# Antibody variants against a phage head-tail adaptor

The target is a phage head-tail adaptor from Alphaproteobacteria, a type of protein that helps join a phage's head to its tail. The sequence used here may be just one domain. The site is an arginine-rich surface of strands and neighboring loops, with an exposed tryptophan.

Target sequence: MALLDIDAGRLTARLVLERPGAVEDGQGGAATGFVELARVWALVEPRSFAEEEKGPGLVATVTHHVTVRARGDLVAGQRFRKGARVFDILAVRDPDETGRFQLALCREVTG

Starting antibody Fv: VH: QVQLQESGPGLVKPSQTLSLTCSFSGFSINAKGIEVGWIRQPSGKGLEWLAYIGRDDDTVYNPSLKSRLTISKDTSKNQVSLKITSVTAADTAVYFCARNYDDNADYWGQGTLVTVSS VL: DIQMTQSTSSLSASVGDRVTITCRASQRIADHLAWYQQKPGKAVKLLIYYADDLQSGVPSRFSGSGSGTDYTLTISSLQQEDFATYFCQQIFAEPYTFGQGTKLEIK

Predicted starting complex, target first:
Amino acid sequence: MALLDIDAGRLTARLVLERPGAVEDGQGGAATGFVELARVWALVEPRSFAEEEKGPGLVATVTHHVTVRARGDLVAGQRFRKGARVFDILAVRDPDETGRFQLALCREVTG
Amino acid sequence: QVQLQESGPGLVKPSQTLSLTCSFSGFSINAKGIEVGWIRQPSGKGLEWLAYIGRDDDTVYNPSLKSRLTISKDTSKNQVSLKITSVTAADTAVYFCARNYDDNADYWGQGTLVTVSS
Amino acid sequence: DIQMTQSTSSLSASVGDRVTITCRASQRIADHLAWYQQKPGKAVKLLIYYADDLQSGVPSRFSGSGSGTDYTLTISSLQQEDFATYFCQQIFAEPYTFGQGTKLEIK
């Protein structure tokens, strides 16, 4: 990430932030799913394929960088949603070391 | 210059549908970062966020009222409308239209009083 | 729902005083907090966003501070035009709830 390129005016995509949780199934029970936490403004940047392959291990592919204002509740395992598109959050870091923003390294779930 | 103006019926009977219109100027509802929505204030009470709508018809509703609310927009007329079904006396309030930028309601209308009474 | 509490419902002060108004969230909201001014017969006005950023056109005597669950609006030298009701709002999680308001009366 280029130094000093982040500002809130670039956060122009509207995303739904979700966490894993129980969702009512309409029959008095609960199903495993995702619960909406908030809607956030984000900068969504597609990334070229960049993979690290290790022995017989898994390959995690980051497809998108998603930048939001810093939140105390943003962690790997959550996801962003935009309509039918879903972005699994693989890792979260401070992109400019200022504490004002968080960068989520995401993989878009293909249907 | 950003301006928002509410228009409503003044008086609505219980069980009927309340319809409100916000007319705005000085910005586009389809601009990135922009949403328009509704906040209400019962007499002598606090503010309650109802709903907002942005580009691509992205909507969010207050969950406690979602089953009774419908928000829509008419981009060609620069208008946003709210409907509240099955109204009761608890829906009597001043209704404000507001513009959100980056989730902050940075411009508000003057408000319009709606009374629900037999 | 996140509850927003303004512990003081009414406050009296004199022109020139430094005034603080507090707002507490029922959980951490990561500075996702706005302050508004409401005057009778006028449109509500945004003062502060994201806890401490001053909205354009708002006088510099207004400032915001706080973190976590505890937030403060400060007016450094109260003016006659500052007679109003002040509300906080959290914008961290739906529904985006407001505090009940603090009415500032000028002696």

Residues are numbered sequentially along each chain, without an antibody numbering scheme. At the start, the heavy chain meets target Thr12, Arg14, Arg39, Trp41 and Arg69, while the light chain meets target Arg39, Arg69, Arg71 and Asp73. All structures and outcomes here are computational predictions, and none is measured. Each round is compared with the parent sequence, meaning the best design so far.

Round 1. Heavy-chain D102F replaces a CDR-H3 aspartate that forms a salt bridge with target Arg69. It seems that D102F, placed in the parent sequence, is highly favorable to predicted binding, and it is carried forward. The phenylalanine rests against target Thr12 and Trp41, and covering that surface may outweigh the lost charge pair. Light-chain Glu94 also trades its salt bridge with target Arg39 for contacts along Glu36, Leu37 and Ala38.

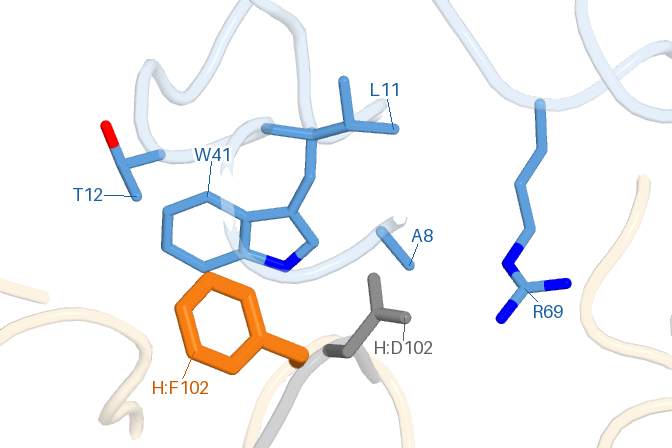
Heavy-chain D102F, with the old side chain in gray, the new one in orange, and target residues including Thr12, Trp41 and Arg69 in blue. These views use one predicted model apiece and draw its polar contacts as dashes; the text counts only contacts that most of the models share.

Round 2. Heavy-chain G33L adds a side chain in CDR-H1, where glycine only grazes target Trp41. After G33L, the binder is predicted to bind more loosely, so the parent sequence stays. The leucine does reach Trp41, but heavy-chain Phe102 shifts from target Thr12 toward Ala8 and Leu11. The two hydrophobic side chains may be competing for one patch.

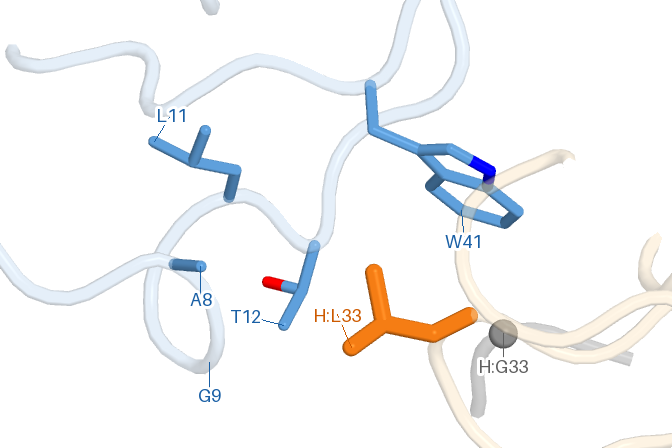
Heavy-chain G33L beside target Ala8, Leu11, Thr12 and Trp41.

Round 3. Heavy-chain V60W/light-chain Y50D changes residues that lie against target Arg39 and Arg69, respectively. The computed outcome for engagement of the target is essentially no change, and the pair is not kept. The tryptophan spans target Arg14 and Arg39, and the aspartate forms a salt bridge with Arg69. Either these additions are worth little or the two mutations offset each other.

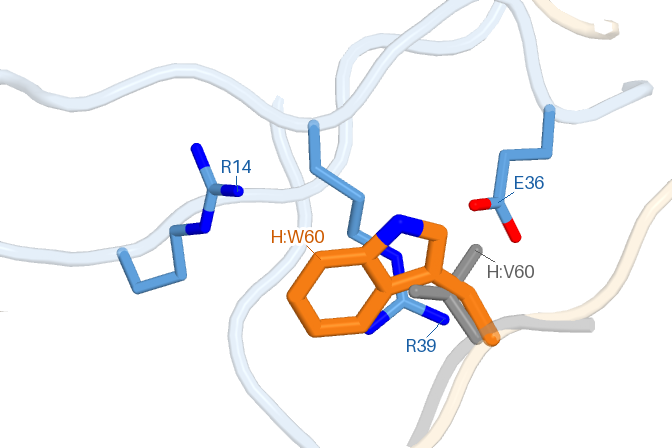
Heavy-chain V60W with target Arg14, Glu36 and Arg39.

Round 4. Light-chain Y50L/Y96F replaces one tyrosine that leans on target Arg69 and another that hydrogen-bonds to the backbone of target Arg39. What the pair does, basically, is reduce predicted binding, and it is dropped. The leucine still touches Arg69, but the phenylalanine, lacking a hydroxyl, holds no lasting contact. The missing hydrogen bond is a plausible cause, though neither mutation is tested alone.

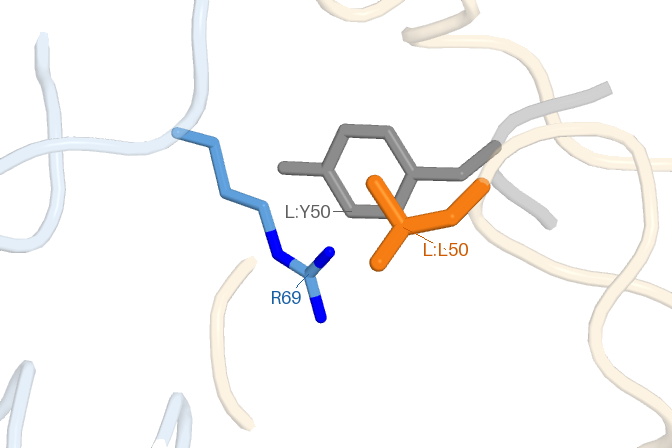
Light-chain Y50L next to target Arg69.

Round 5. Heavy-chain D103P replaces a CDR-H3 aspartate that is salt-bridged to target Arg14. This mutation seems favorable to modelled binding, and it joins the parent sequence. The proline itself only brushes target Trp41. Around it, heavy-chain Gly33 gains a backbone hydrogen bond with target Thr12, and heavy-chain Glu35 and Phe102 reach target Trp41 and Gly9, respectively, although light-chain Glu94 loses its contacts from round 1. Proline restricts the backbone, so the benefit may come from loop shape.

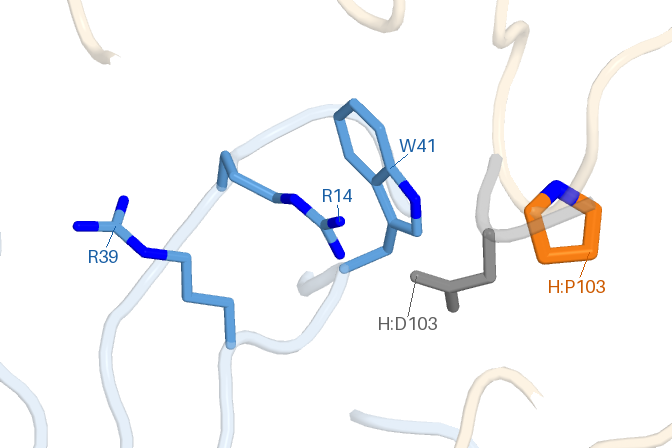
Heavy-chain D103P with target Arg14, Arg39 and Trp41.

Round 6. Heavy-chain F102D puts aspartate back in place of the ring covering target Gly9, Thr12 and Trp41. After F102D, the binder is expected to bind far more loosely, and the parent sequence is unchanged. The aspartate lies against target Leu11 and Trp41 without regaining its salt bridge to Arg69. An unpaired charge in such nonpolar surroundings is probably costly.

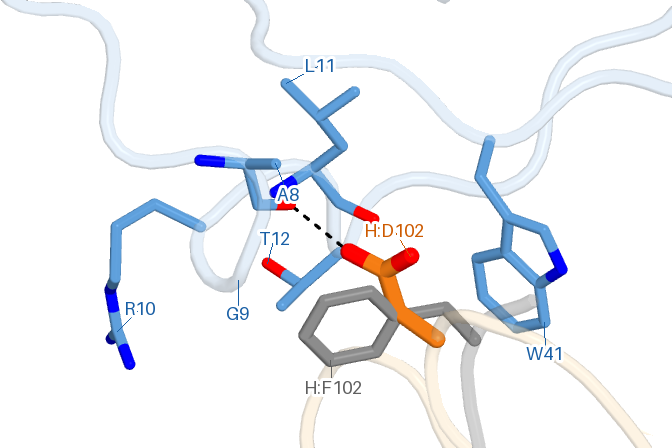
Heavy-chain F102D near target Gly9, Leu11, Thr12 and Trp41.

Round 7. Heavy-chain G33L is now tried alongside heavy-chain Pro103, replacing a glycine whose backbone hydrogen-bonds to that of target Thr12. The predicted outcome for target engagement is a large loss, and the variant is set aside. The antibody cannot be placed reliably on the target, so there are no contacts to interpret. Crowding with heavy-chain Phe102 remains a possibility.

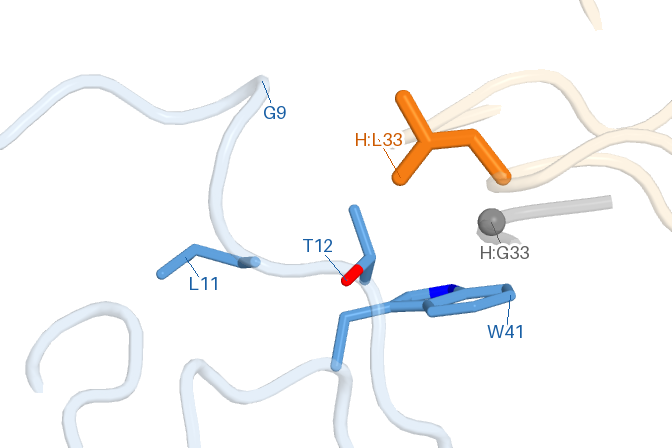
Heavy-chain G33L with target Gly9, Leu11, Thr12 and Trp41.

Round 8. Light-chain Y50A/E94M removes the tyrosine on target Arg69 and a glutamate that hydrogen-bonds to the backbone of target Arg39, close to the like charge of target Glu36. What this does is sharply reduce predicted binding, so neither mutation is kept. No dependable binding arrangement emerges. Any relief of charge repulsion is apparently outweighed, but the two effects cannot be separated.

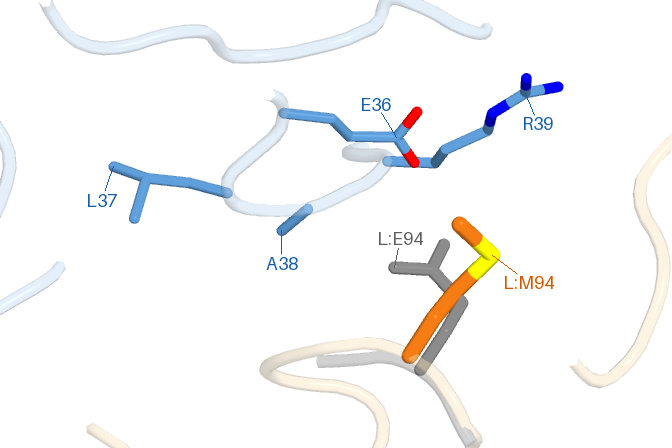
Light-chain E94M along target Glu36, Leu37, Ala38 and Arg39.

Round 9. Heavy-chain K32P/F102D changes a lysine that skims target Thr12 and the ring on target Gly9, Thr12 and Trp41. In the parent sequence, the pair seems strongly unfavorable to computed binding, and it is discarded. The proline settles against Thr12, while the aspartate makes only glancing contacts around the ring's old patch. As in round 6, it finds no charge partner, which may account for much of the loss.

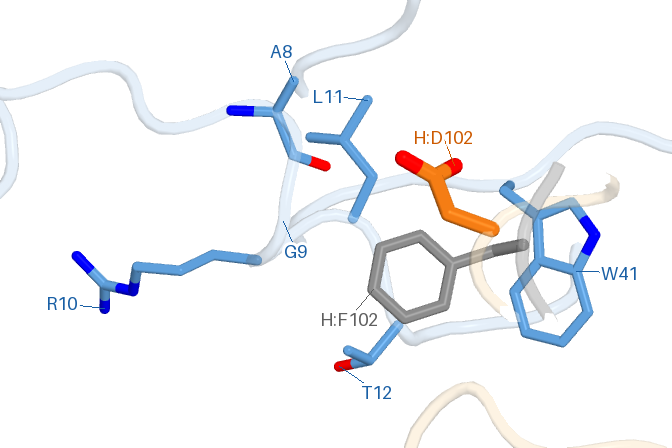
Heavy-chain F102D beside target Ala8, Gly9, Leu11 and Trp41.

Round 10. Heavy-chain G33R/light-chain F92L alters the glycine bonded to target Thr12 and a CDR-L3 ring lying across target Arg71 and Asp73. After these mutations, predicted binding is much looser, and the parent sequence stands. The arginine contacts target Thr12 and Trp41 as heavy-chain Phe102 loses Thr12, and the leucine keeps Arg71 but misses Asp73. Both crowding in the heavy chain and reduced light-chain coverage could contribute.

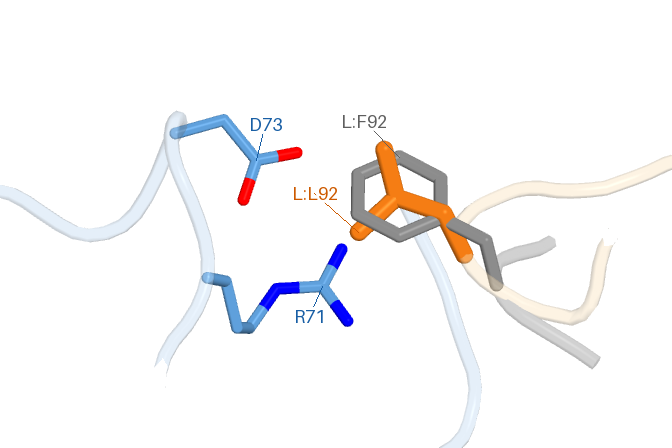
Light-chain F92L with target Arg71 and Asp73.

Round 11. Heavy-chain G33L/F102D replaces both the glycine bonded to target Thr12 and the ring on target Gly9, Thr12 and Trp41. The modelled outcome for engagement is an improvement, and this becomes the parent sequence, even though each mutation alone fares far worse in rounds 6 and 7. The leucine takes over Gly9 and Trp41, and the aspartate regains its salt bridge with target Arg69, which light-chain Asp53 gives up. Heavy-chain Tyr52 and light-chain Glu94 now engage target Arg14, and heavy-chain Asp56 pairs with target Lys82. The likely explanation is mutual dependence: removing the ring makes room for leucine, and leucine covers the surface the ring leaves bare.

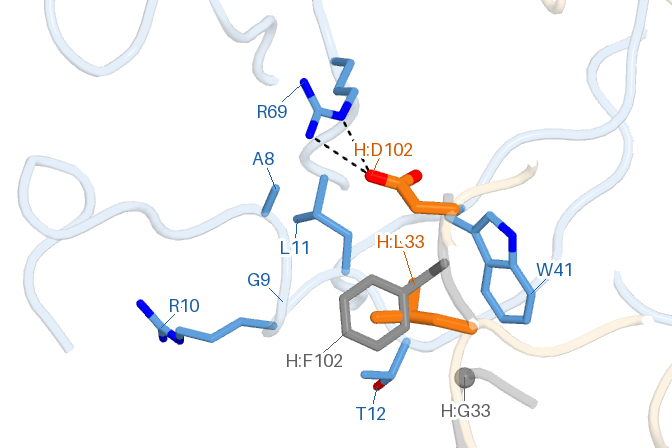
Heavy-chain G33L/F102D with target Gly9, Thr12, Trp41 and Arg69.

Round 12. Heavy-chain K32P replaces a lysine that now rests on target Thr12. Basically, it leaves predicted binding as it was, and it is not adopted. Proline keeps the Thr12 contact, and heavy-chain Arg55 picks up target Trp41. The lysine's charge appears to matter little here.

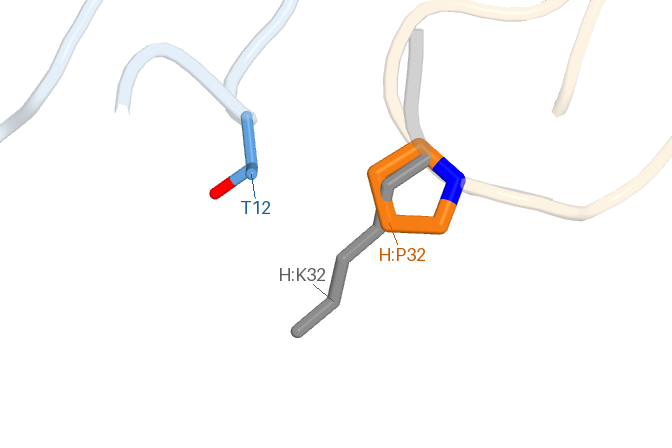
Heavy-chain K32P beside target Thr12.

Round 13. Heavy-chain R55S shortens a CDR-H2 residue that hydrogen-bonds to the backbone of target Thr12. It seems that R55S is inconsequential for predicted binding, so the arginine stays. Serine makes no persistent contact with the target. The original bond may be worth little more than the bonds to water that can replace it.

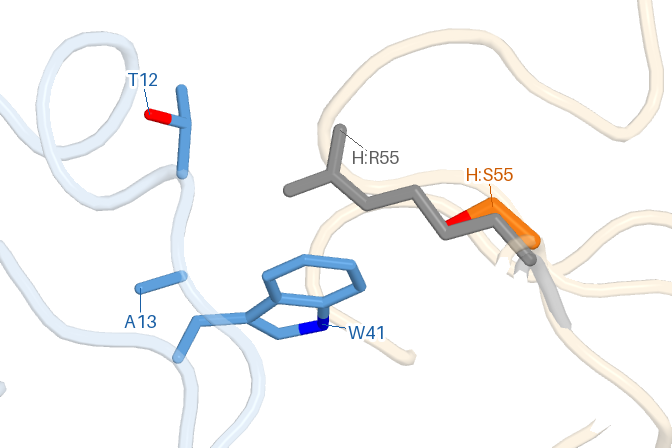
Heavy-chain R55S with target Thr12, Ala13 and Trp41.

Round 14. Heavy-chain L33Y replaces the leucine on target Gly9 and Trp41. After L33Y, the binder is predicted to hold on far more loosely, and leucine is retained. Tyrosine touches target Gly9, Leu11 and Trp41 and hydrogen-bonds to the target backbone at Ala8, Gly9 and Leu11. These contacts do not explain the loss, though fitting a larger, more polar group here may carry a cost.

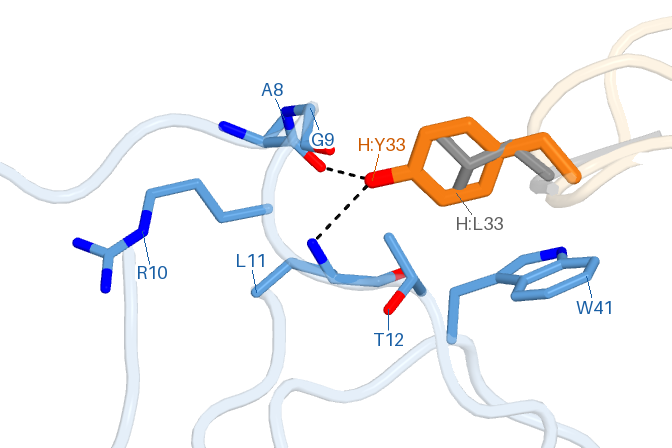
Heavy-chain L33Y among target Ala8, Gly9, Leu11 and Trp41.

Round 15. Heavy-chain I34Y enlarges a CDR-H1 residue that hardly reaches target Trp41. The predicted outcome for engagement is no real change, and the parent sequence keeps isoleucine. Tyrosine is just as marginal to the interface, which is probably why it makes so little difference.

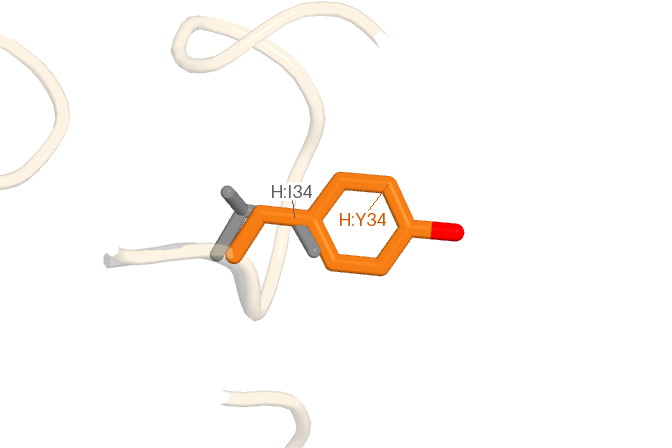
Heavy-chain I34Y, with no target residue near enough to be drawn.

Round 16. Heavy-chain D58I swaps out a CDR-H2 aspartate that forms a salt bridge with target Arg39. What D58I does is greatly reduce expected binding, so it is not kept. The variant has no trustworthy modelled position on the target. Isoleucine cannot balance an arginine's charge, which suggests that this salt bridge matters.

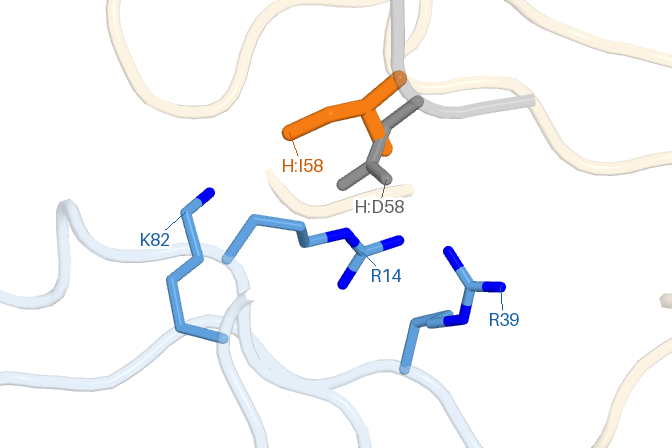
Heavy-chain D58I laid onto the parent sequence's pose, with target Arg14, Arg39 and Lys82.

Round 17. Heavy-chain I34F/light-chain A93G changes two residues in faint contact with the target, the first at Trp41 and the second at Leu37 and Ala38. The combination seems very unfavorable to predicted binding, and it is dropped. The complex is too uncertain for contacts to explain why. Since heavy-chain position 34 tolerates tyrosine, glycine loosening CDR-L3 is a reasonable suspicion, but no variant isolates it.

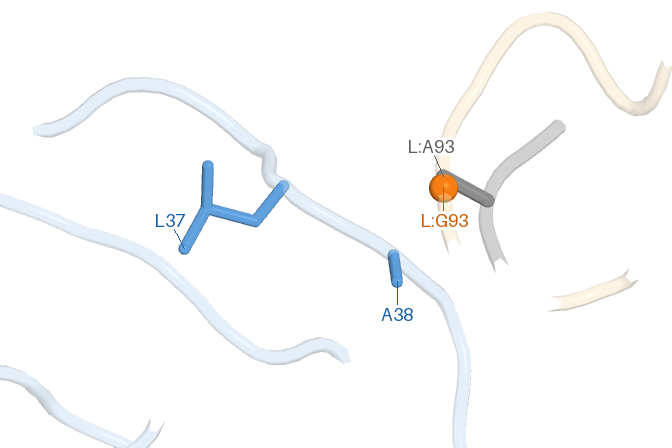
Light-chain A93G next to target Leu37 and Ala38.

Round 18. Light-chain F92R replaces the phenylalanine that lies on target Arg71 and Asp73 and makes a backbone hydrogen bond to Arg71. After F92R, computed binding is much weaker, and phenylalanine stays. The new arginine pairs with Asp73 but brings its positive charge close to Arg71, and heavy-chain Asp56 loses its salt bridge with target Lys82. Repulsion and the missing ring probably outweigh the new pairing.

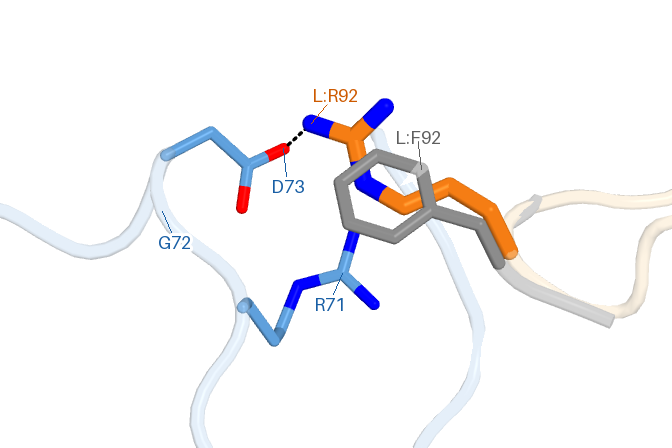
Light-chain F92R with target Arg71, Gly72 and Asp73.

The best design overall comes from round 11. It ranks far above the start and has a confidently predicted interface. Because heavy-chain position 102 returns to aspartate, it differs from the start only by heavy-chain G33L/D103P.

Final sequence: VH: QVQLQESGPGLVKPSQTLSLTCSFSGFSINAKLIEVGWIRQPSGKGLEWLAYIGRDDDTVYNPSLKSRLTISKDTSKNQVSLKITSVTAADTAVYFCARNYDPNADYWGQGTLVTVSS VL: DIQMTQSTSSLSASVGDRVTITCRASQRIADHLAWYQQKPGKAVKLLIYYADDLQSGVPSRFSGSGSGTDYTLTISSLQQEDFATYFCQQIFAEPYTFGQGTKLEIK

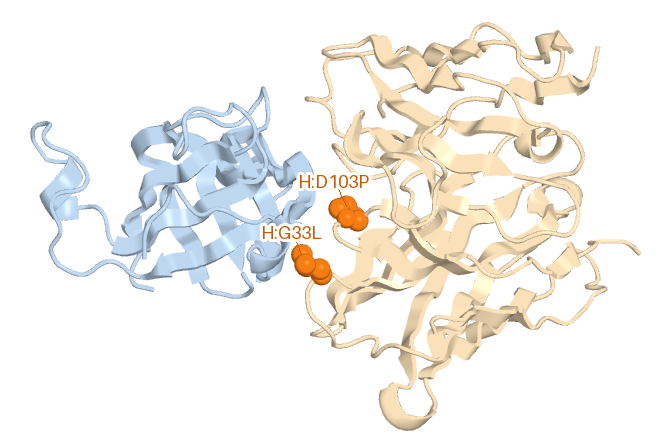
The whole final complex, with the target in pale blue, the binder in pale orange, and side chains that differ from the start as orange spheres.

The predictions favor a binder that covers target Gly9 and Trp41 with a hydrophobic side chain from either heavy-chain position 33 or 102. The best arrangement uses heavy-chain Leu33 for that job, with Asp102 reaching target Arg69 and a proline at heavy-chain position 103.

Around that patch, they favor acidic partners for the target's basic residues: heavy-chain Asp58 for Arg39 and, on the evidence of contacts alone, heavy-chain Glu35 and light-chain Glu94 for Arg14 and heavy-chain Asp56 for Lys82. Light-chain Phe92 supplies the preferred aromatic surface over target Arg71 and Asp73. Light-chain Tyr50, Ala93, Glu94 and Tyr96 look worth keeping, although they are only changed in pairs. Heavy-chain positions 32, 34 and 55 tolerate the single mutations tried.

The predictions argue against bulky residues at both heavy-chain 33 and 102, glycine at 33 together with aspartate at 102, tyrosine at 33, a nonpolar replacement for heavy-chain Asp58, and a positive charge beside target Arg71. Above all, they favor choosing heavy-chain positions 33 and 102 together, since the better residue at each depends on what sits at the other.